# Fitting a helical minibinder to the loops of a cupin domain

A surface made largely of prolines and small nonpolar residues offers few side chains for hydrogen bonding, leaving a binder to work mostly with shape and exposed backbone. Such was the loop-rich site on this target, a cupin type-2 domain-containing protein from Actinomycetes. All structures here were modelled, so every effect on binding should be read as a prediction.

Target sequence: MVVRPGEGRTFAYAGQPMRVLAETQGFAVVEMTVPPRFAGPVPHRHHGFDEGIHVLSGTLLLTYGTDDPVEATAGAFCLTPRGVRHTFANPTDEPAQVLGLWSPGPAGLAFMADVGALIPPGGAPDPAEVAAVYAAHDSDLLP

Starting binder, 64 residues: MLTKEEAEKALEAVKELEKETGDPQVGYLRIGLEIMIALGNYEEVKIRIKRFLPDNPELQELVK

In silico complex, binder last:
Amino acid sequence: MVVRPGEGRTFAYAGQPMRVLAETQGFAVVEMTVPPRFAGPVPHRHHGFDEGIHVLSGTLLLTYGTDDPVEATAGAFCLTPRGVRHTFANPTDEPAQVLGLWSPGPAGLAFMADVGALIPPGGAPDPAEVAAVYAAHDSDLLP
Amino acid sequence: MLTKEEAEKALEAVKELEKETGDPQVGYLRIGLEIMIALGNYEEVKIRIKRFLPDNPELQELVK
């Protein structure tokens, strides 16, 4: 099966379409743009899935645990095993193009779709709504 | 070294910026700041404002 450019179902996250390239029980892959000046999620962790981000272009800033943040540019792969406190951001004025990966696929996609649904065009969710989605997906918001 | 009171003042300024600009990215920043204040992580408020609003002198002064 080949998914060609522009093909695949989409769902919204941070005002951007996330395009599903692969969806299996074992893993999922989406293509997304991370907007300029994207603050990203607050520090958090997931217990139900592992996460990966492969940077195709632009820059992401990754924070793991309490370590200093790390820049990831084109070609970098950012692995977040389940249970690891993390966040990501794009503090630059340029968009970043990335592949997002989750394992197992259904768990990761369900979380991303529910978080994406909280962020409609022209608005942002209140903190209680965010907390409820994290709790529903076996995830912790962390200081 | 940001105090709770300083973090809350910064949050109110970000809320005003969100209203003035209608910028979804400011809205996403605002929600993250509310969560961090609720969790007692006031230094993260400073870090995020310095990182994501570097060209806003009022906000930079509030978290200095």

The binder faced the site with helices 2 and 3. Each candidate was built from the running best, initially the starting binder, and compared with it. Target residues are labelled as such; all others belong to the binder.

## p.Tyr28Leu and p.Asn41Trp

Tyr28 in helix 2 packed against target Ala14, Phe38 and Ile119, while the loop residue Asn41 touched target Pro143. With both replaced, computed binding was essentially unchanged, and the starting binder was retained. Leu28 lost target Ile119, whereas the broad Trp41 ring added target Val42, Leu141 and Leu142. Gains and losses may have cancelled.

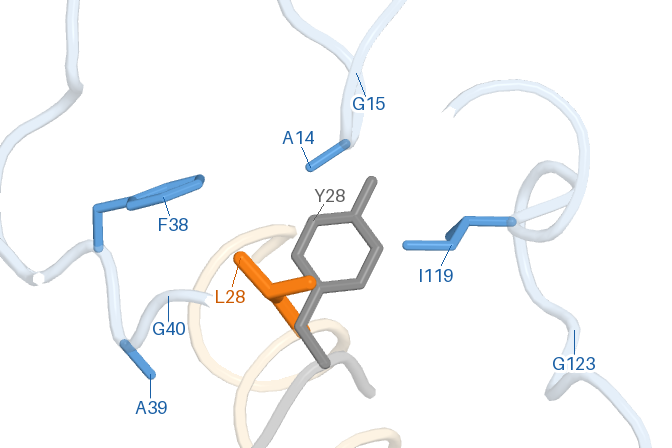
The p.Tyr28Leu substitution near target Ala14, Phe38 and Ile119, with the old side chain gray, the new one orange and target residues blue. Each close-up shows one of several predicted models, with close polar atoms joined by dashes; some don't hold up in repeat predictions, and the text doesn't count them.

## p.Arg48Glu and p.Arg51Gly

In helix 3, Arg48 hydrogen-bonded to the backbone of target Ala39 and Pro41. Arg51 bonded through its own backbone to target Arg37 and lay against target Leu61 and Pro91. This candidate was predicted to bind far more weakly, and no reliable pose emerged. Glutamate cannot donate hydrogen bonds to carbonyls, and glycine removes packing and destabilizes helices; either could have been responsible.

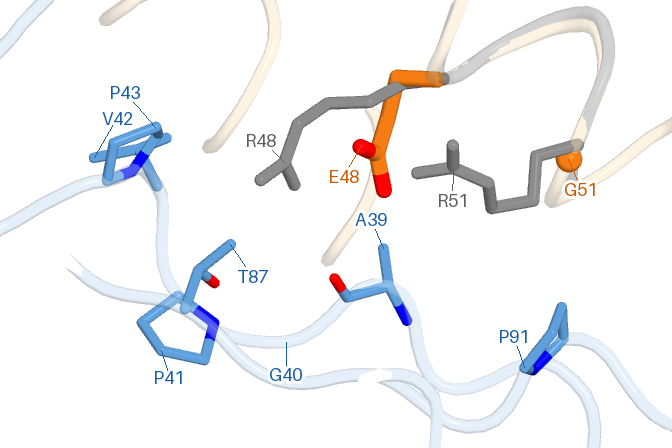
The p.Arg48Glu and p.Arg51Gly substitutions, overlaid on the earlier pose, near target Ala39, Pro41 and Pro91.

## p.Glu34Ala, p.Met36Leu and p.Arg51Met

Glu34 rested on target Pro127, Met36 on target Val42 and Pro43, and Arg51 on target Leu61 and Pro91. The modelled interaction got stronger, and this candidate became the running best. Ala34 still touched target Pro127, Leu36 kept target Val42, and Met51 preserved the arginine's packing and backbone bond. Shedding charge beside nonpolar surfaces plausibly helped, although no single substitution could be credited.

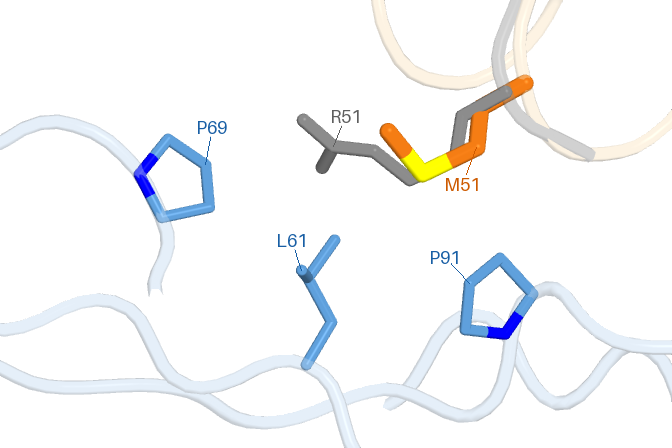
The p.Arg51Met substitution near target Leu61 and Pro91.

## p.Ile35Met and p.Asn41Gln

Ile35 in helix 2 sat among target Val42, Pro127, Val130 and Leu141, and Asn41 met target Pro143. Computed binding went down sharply. Both new side chains kept the same partners, but Leu39 lost target Leu141 and Leu142. The longer, more flexible replacements may have disturbed neighbouring packing.

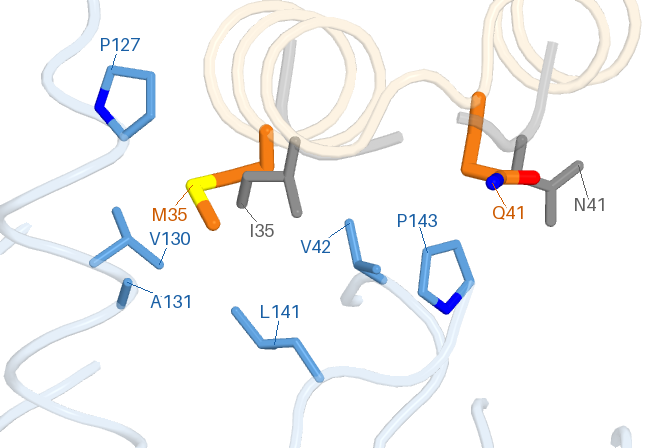
The p.Ile35Met and p.Asn41Gln substitutions near target Val42, Val130, Leu141 and Pro143.

## p.Met51Tyr and p.Phe52Tyr

Met51 covered target Leu61 and Pro91, while its neighbour Phe52 nestled among target Arg37, Phe38, Ala39, Ala89 and Pro91. The double tyrosine candidate was expected to be a much weaker binder. Tyr51 lost target Pro91, and Tyr52 lost target Arg37. Extra bulk and hydroxyl groups probably fitted this patch poorly.

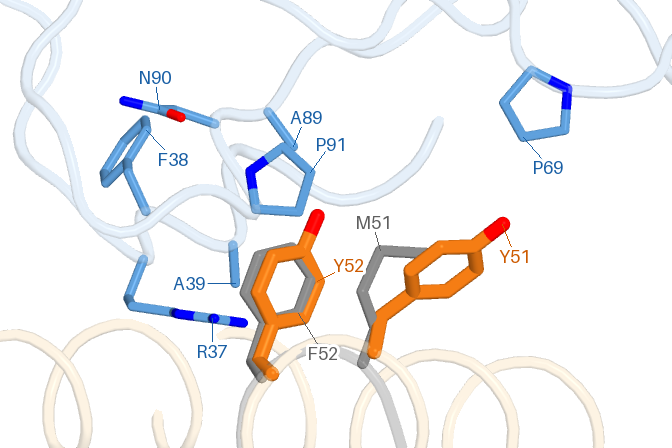
The p.Met51Tyr and p.Phe52Tyr substitutions near target Arg37, Phe38, Ala89 and Pro91.

## p.Ile35Thr and p.Ile47Arg

Ile35 occupied the nonpolar pocket around target Val42 and Val130, whereas Ile47 in helix 3 had no consistent target partner. The pair was predicted to boost binding and was carried forward. Thr35 retained only target Val42, and Arg47 merely grazed target Pro69, so their contacts did not explain the gain. Tyr28, however, formed new hydrogen bonds to the backbone of target Ala14 and Gly15, which may have contributed.

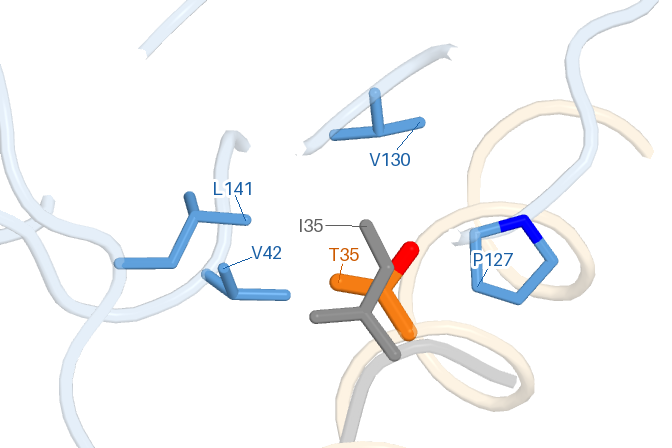
The p.Ile35Thr substitution near target Val42, Pro127, Val130 and Leu141.

## p.Tyr28Gly, p.Ile31Ala and p.Phe52Ile

Tyr28 now bonded to the backbone of target Ala14, Gly15 and Pro120. Ile31, a helical turn away, touched target Pro120 and Pro125, and Phe52 reached target Ala89 and Pro91. With all three made smaller, the modelled interaction got weaker. Gly28 only brushed target Pro120, Ala31 kept just target Pro125, and Ile52 held only target Arg37 and Ala39. Lost buried surface was the likely cost.

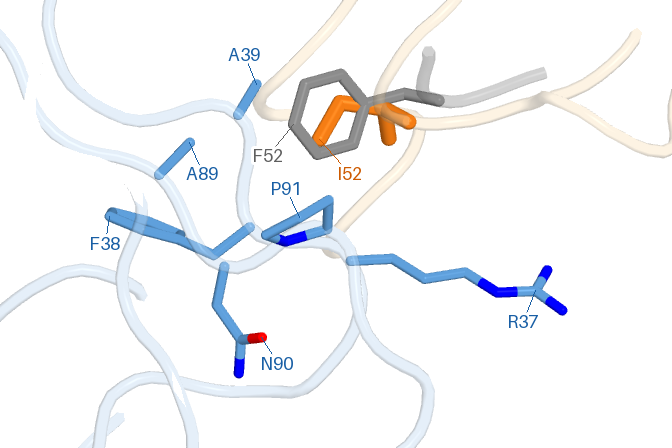
The p.Phe52Ile substitution near target Arg37, Ala39, Ala89 and Pro91.

## p.Tyr28Val and p.Thr35Ile

Besides its hydrogen bonds, Tyr28 packed against target Ala14, Phe38, Ile119 and Pro120; Thr35 touched only target Val42. Computed binding went up, making this the running best. Restored Ile35 regained target Pro127, Val130 and Leu141. Val28 lay against target Phe38 and Pro120, and Pro24 settled onto target Pro120 and Pro121. The refilled pocket and closer proline packing apparently outweighed the lost hydrogen bonds.

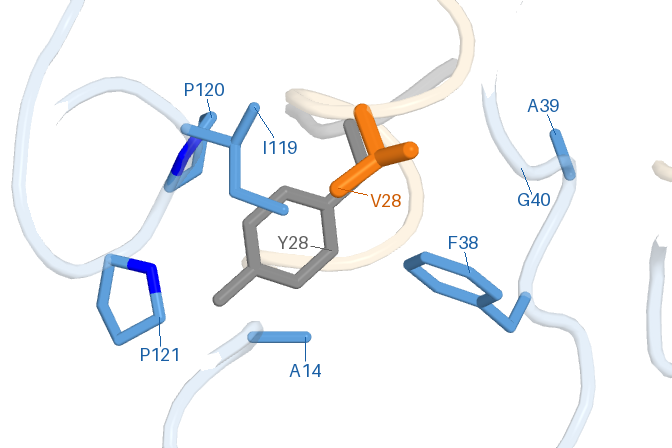
The p.Tyr28Val substitution near target Phe38, Pro120 and Pro121.

## p.Ile35Leu and p.Phe52Leu

Ile35 again filled the pocket around target Val130, while Phe52 spanned from target Arg37 to target Ala89 and Pro91. The two leucines were predicted to diminish binding. Leu35 kept the isoleucine's partners, but Leu52, like Ile52 earlier, lost target Phe38, Ala89 and Pro91. Branched aliphatic chains seemed unable to match the ring's reach.

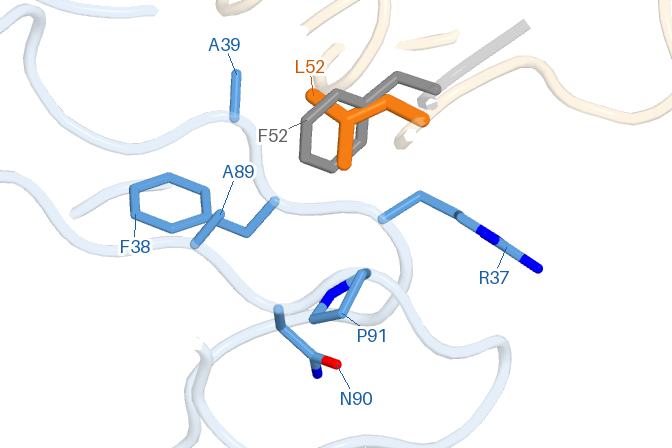
The p.Phe52Leu substitution near target Phe38, Ala89 and Pro91.

## p.Ile31Val and p.Ile35Tyr

Ile31 bridged target Pro120 and Pro125, next to Ile35 in its nonpolar pocket. This candidate was predicted to bind much more weakly. Both positions kept their partners, yet Pro24, Val28 and Leu39 lost target Pro121, Pro120 and Leu141, respectively. The bulky tyrosine may have wedged helix 2 outward, though the shorter valine could also have mattered.

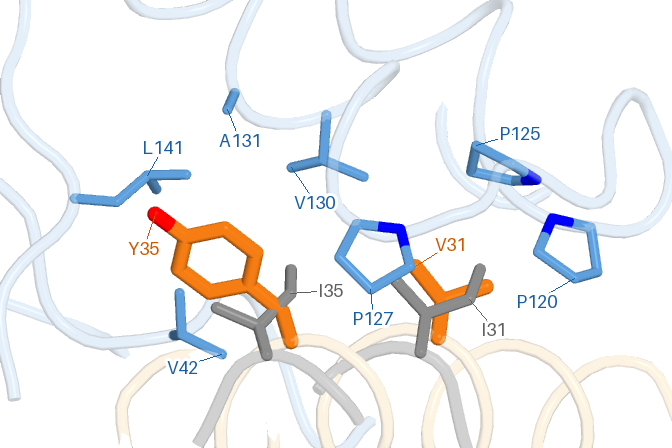
The p.Ile31Val and p.Ile35Tyr substitutions near target Val42, Pro120, Pro125 and Val130.

## p.Val28Tyr and p.Asn41Asp

Val28 contacted target Phe38 and Pro120, and Asn41 lay beside target Pro143. The modelled interaction became far weaker. Tyr28 recovered its bonds to the backbone of target Ala14 and Gly15, but Pro24 left target Pro120 and Pro121. Since earlier running bests had carried Tyr28, Asp41 was also suspect: it placed a negative charge beside target Pro143, which ends the modelled chain.

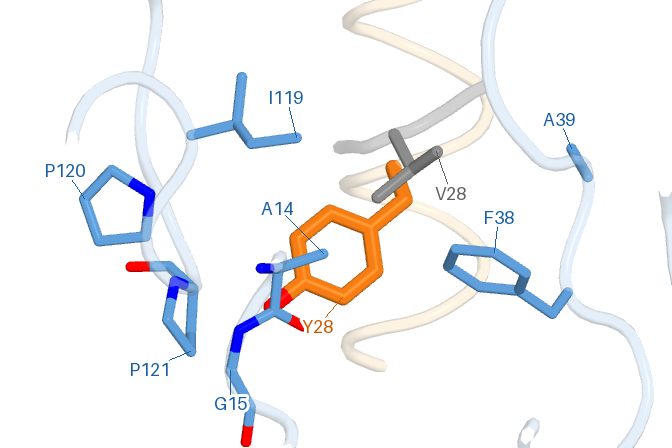
The p.Val28Tyr substitution near target Ala14, Gly15, Phe38 and Pro121.

## p.Pro24Arg and p.Phe52Tyr

Pro24 in helix 2 rested on target Pro120 and Pro121, while Phe52 touched target Ala89 and its surroundings. The result was expected to be a weaker binder. Arg24 bonded to the backbone of target Gly15 but gave up target Pro120, and Tyr52 lost target Ala89. The new hydrogen bond apparently did not repay the lost packing.

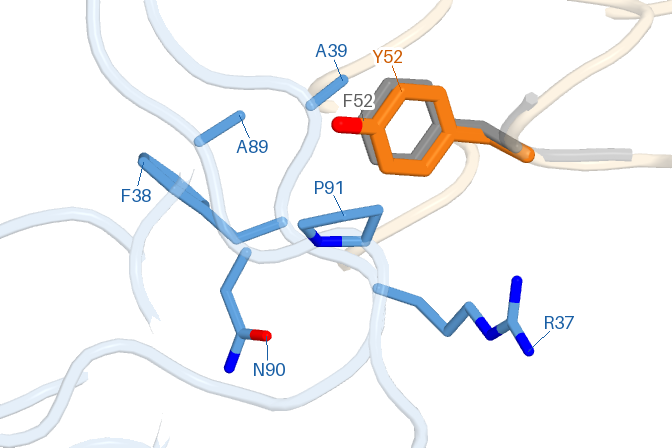
The p.Phe52Tyr substitution near target Phe38, Ala89 and Pro91.

## p.Leu36Tyr and p.Arg48Val

Leu36 leaned on target Val42, and Arg48 bonded to the backbone of the adjacent target Pro41. Computed binding went down steeply, and the binder could not be placed with confidence. Valine's side chain cannot form that bond, and tyrosine may have crowded the same target loop.

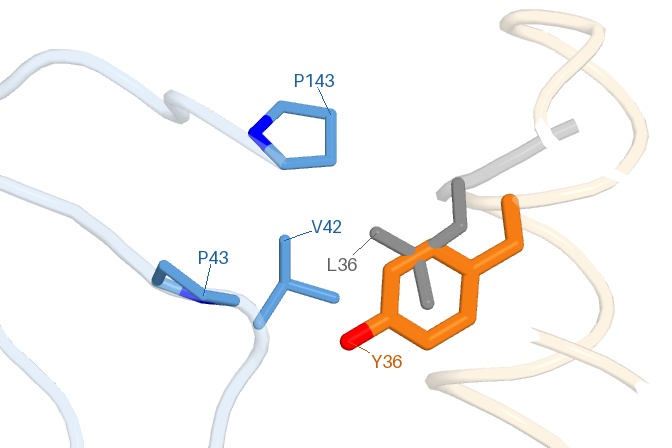
The p.Leu36Tyr substitution near target Val42, Pro43 and Pro143.

## p.Ile31Gln, p.Ile35Met and p.Phe52Asp

Ile31 covered target Pro120 and Pro125, Ile35 the pocket around target Val130, and Phe52 the patch around target Ala89. Together the substitutions were predicted to diminish binding greatly, leaving the pose uncertain. Burying an amide and a carboxylate against mostly nonpolar surfaces would probably cost hydration with little return.

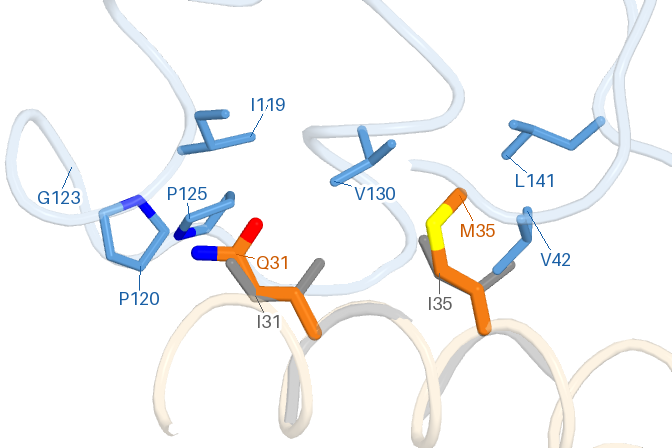
The p.Ile31Gln and p.Ile35Met substitutions, overlaid on the earlier pose, near target Val42, Pro120, Pro125 and Val130.

## p.Gln25Phe and p.Pro54Asp

Gln25 in helix 2 lay along target Pro35, Arg37 and Phe38, while Pro54, in the loop after helix 3, skimmed target Arg37. The candidate was expected to be a far weaker binder and had no dependable pose. A rigid ring may not have fitted where glutamine did, or losing the proline may have loosened the binder's loop.

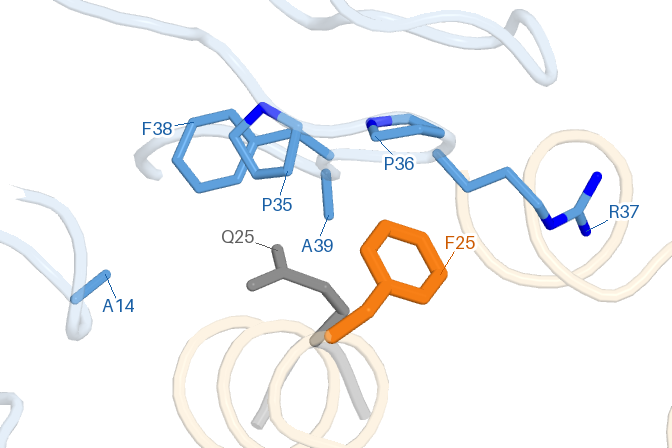
The p.Gln25Phe substitution near target Pro35, Arg37 and Phe38.

## p.Ala34Leu and p.Leu36Pro

Both positions lay within helix 2, Ala34 against target Pro127 and Leu36 against target Val42. The modelled interaction got much weaker. The binder shifted: Leu34 met target Ala124 instead, Pro36 stayed on target Val42, and Pro24 lost target Pro120 and Pro121. Proline lacks the amide hydrogen that a mid-helix position needs, so distortion was plausible, as was crowding by Leu34.

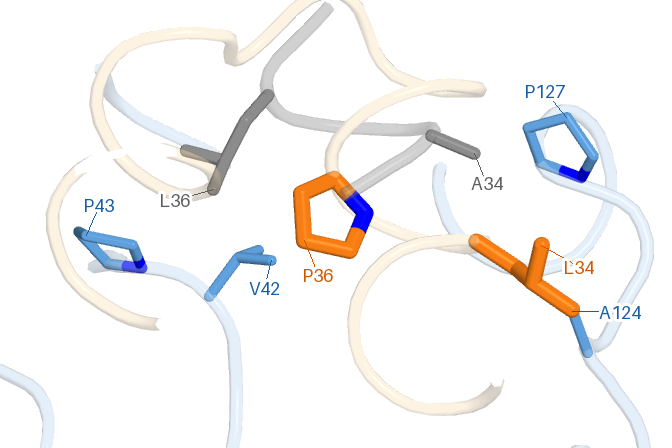
The p.Ala34Leu and p.Leu36Pro substitutions near target Val42, Ala124 and Pro127.

## p.Gln25Trp and p.Arg48Phe

Gln25 bordered target Pro35, Arg37 and Phe38, and Arg48 held the backbone of target Pro41. With aromatic rings at both positions, computed binding went down heavily and no convincing pose was found. Tryptophan was perhaps too bulky, and phenylalanine could not replace the hydrogen bond.

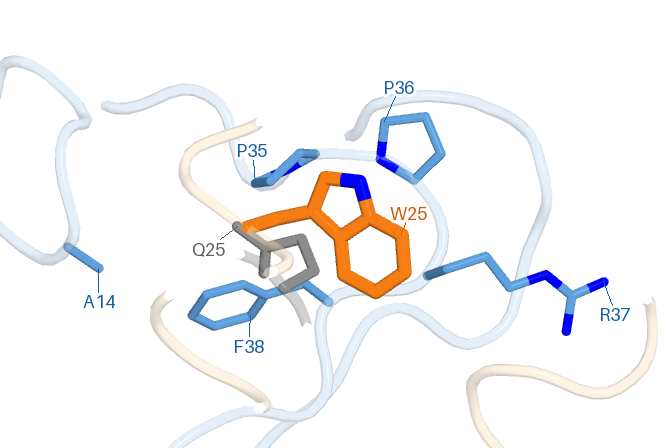
The p.Gln25Trp substitution near target Pro35, Arg37 and Phe38.

## p.Ile31Lys and p.Arg48Met

Ile31 packed against target Pro120 and Pro125, while Arg48 bonded to the backbone of target Pro41. This candidate was predicted to bind far more weakly, without a settled pose. Lysine brought charge to a nonpolar contact, and methionine offered length but no hydrogen-bond donor; both may have contributed.

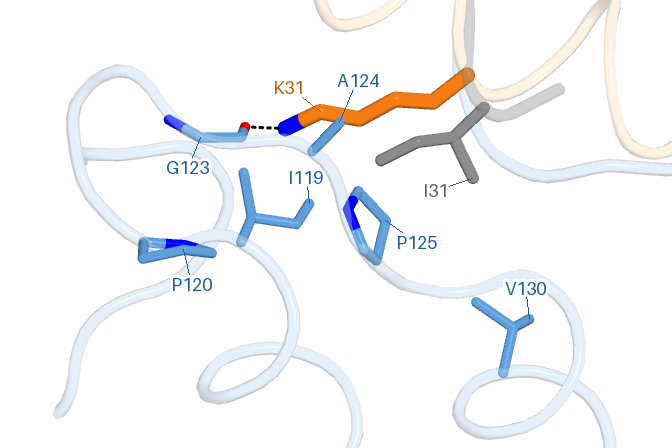
The p.Ile31Lys substitution near target Pro120, Pro125 and Val130.

## What the target asked of a binder

The overall best came from p.Tyr28Val with p.Thr35Ile. Relative to the start, it carried p.Tyr28Val, p.Glu34Ala, p.Met36Leu, p.Ile47Arg and p.Arg51Met. It had a confidently modelled interface and was predicted to bind much more tightly than the starting binder.

Final sequence: MLTKEEAEKALEAVKELEKETGDPQVGVLRIGLAILIALGNYEEVKRRIKMFLPDNPELQELVK

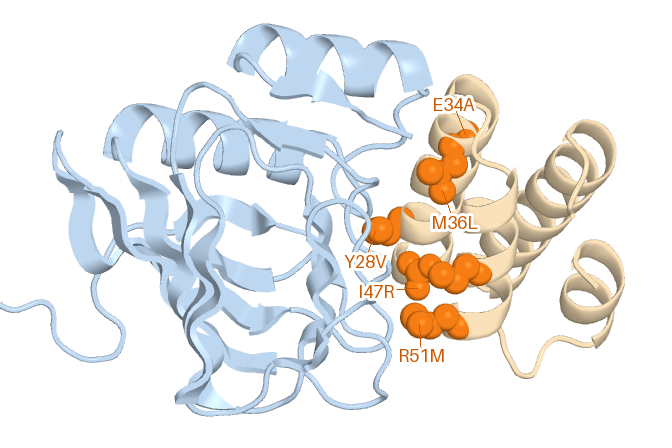
The final complex, with the target pale blue, the binder pale orange and side chains that differ from the start shown as orange spheres.

Because substitutions always came in groups, preferences at single positions remained inferences. Along helix 2, the predictions favored compact nonpolar side chains: Pro24, Val28 and Ile31 against the target's proline-rich stretch around Pro120, Ala34 on target Pro127, and Leu36 on target Val42. Ile35 suited the pocket of target Val42, Pro127, Val130 and Leu141. Threonine, also branched near the backbone, was tolerated there, whereas candidates with leucine, methionine or tyrosine fared worse.

On helix 3, the predictions favored Phe52 reaching target Ala89 and Pro91, uncharged Met51 over target Leu61 and Pro91, and Arg48 as a hydrogen-bond donor to the backbone of target Pro41. Every candidate that replaced Arg48 lost a reliable pose. The predictions weighed against aromatics at position 25, smaller or polar residues at 31, tyrosine or proline at 36, glutamine or aspartate at 41, and every tested replacement of Phe52.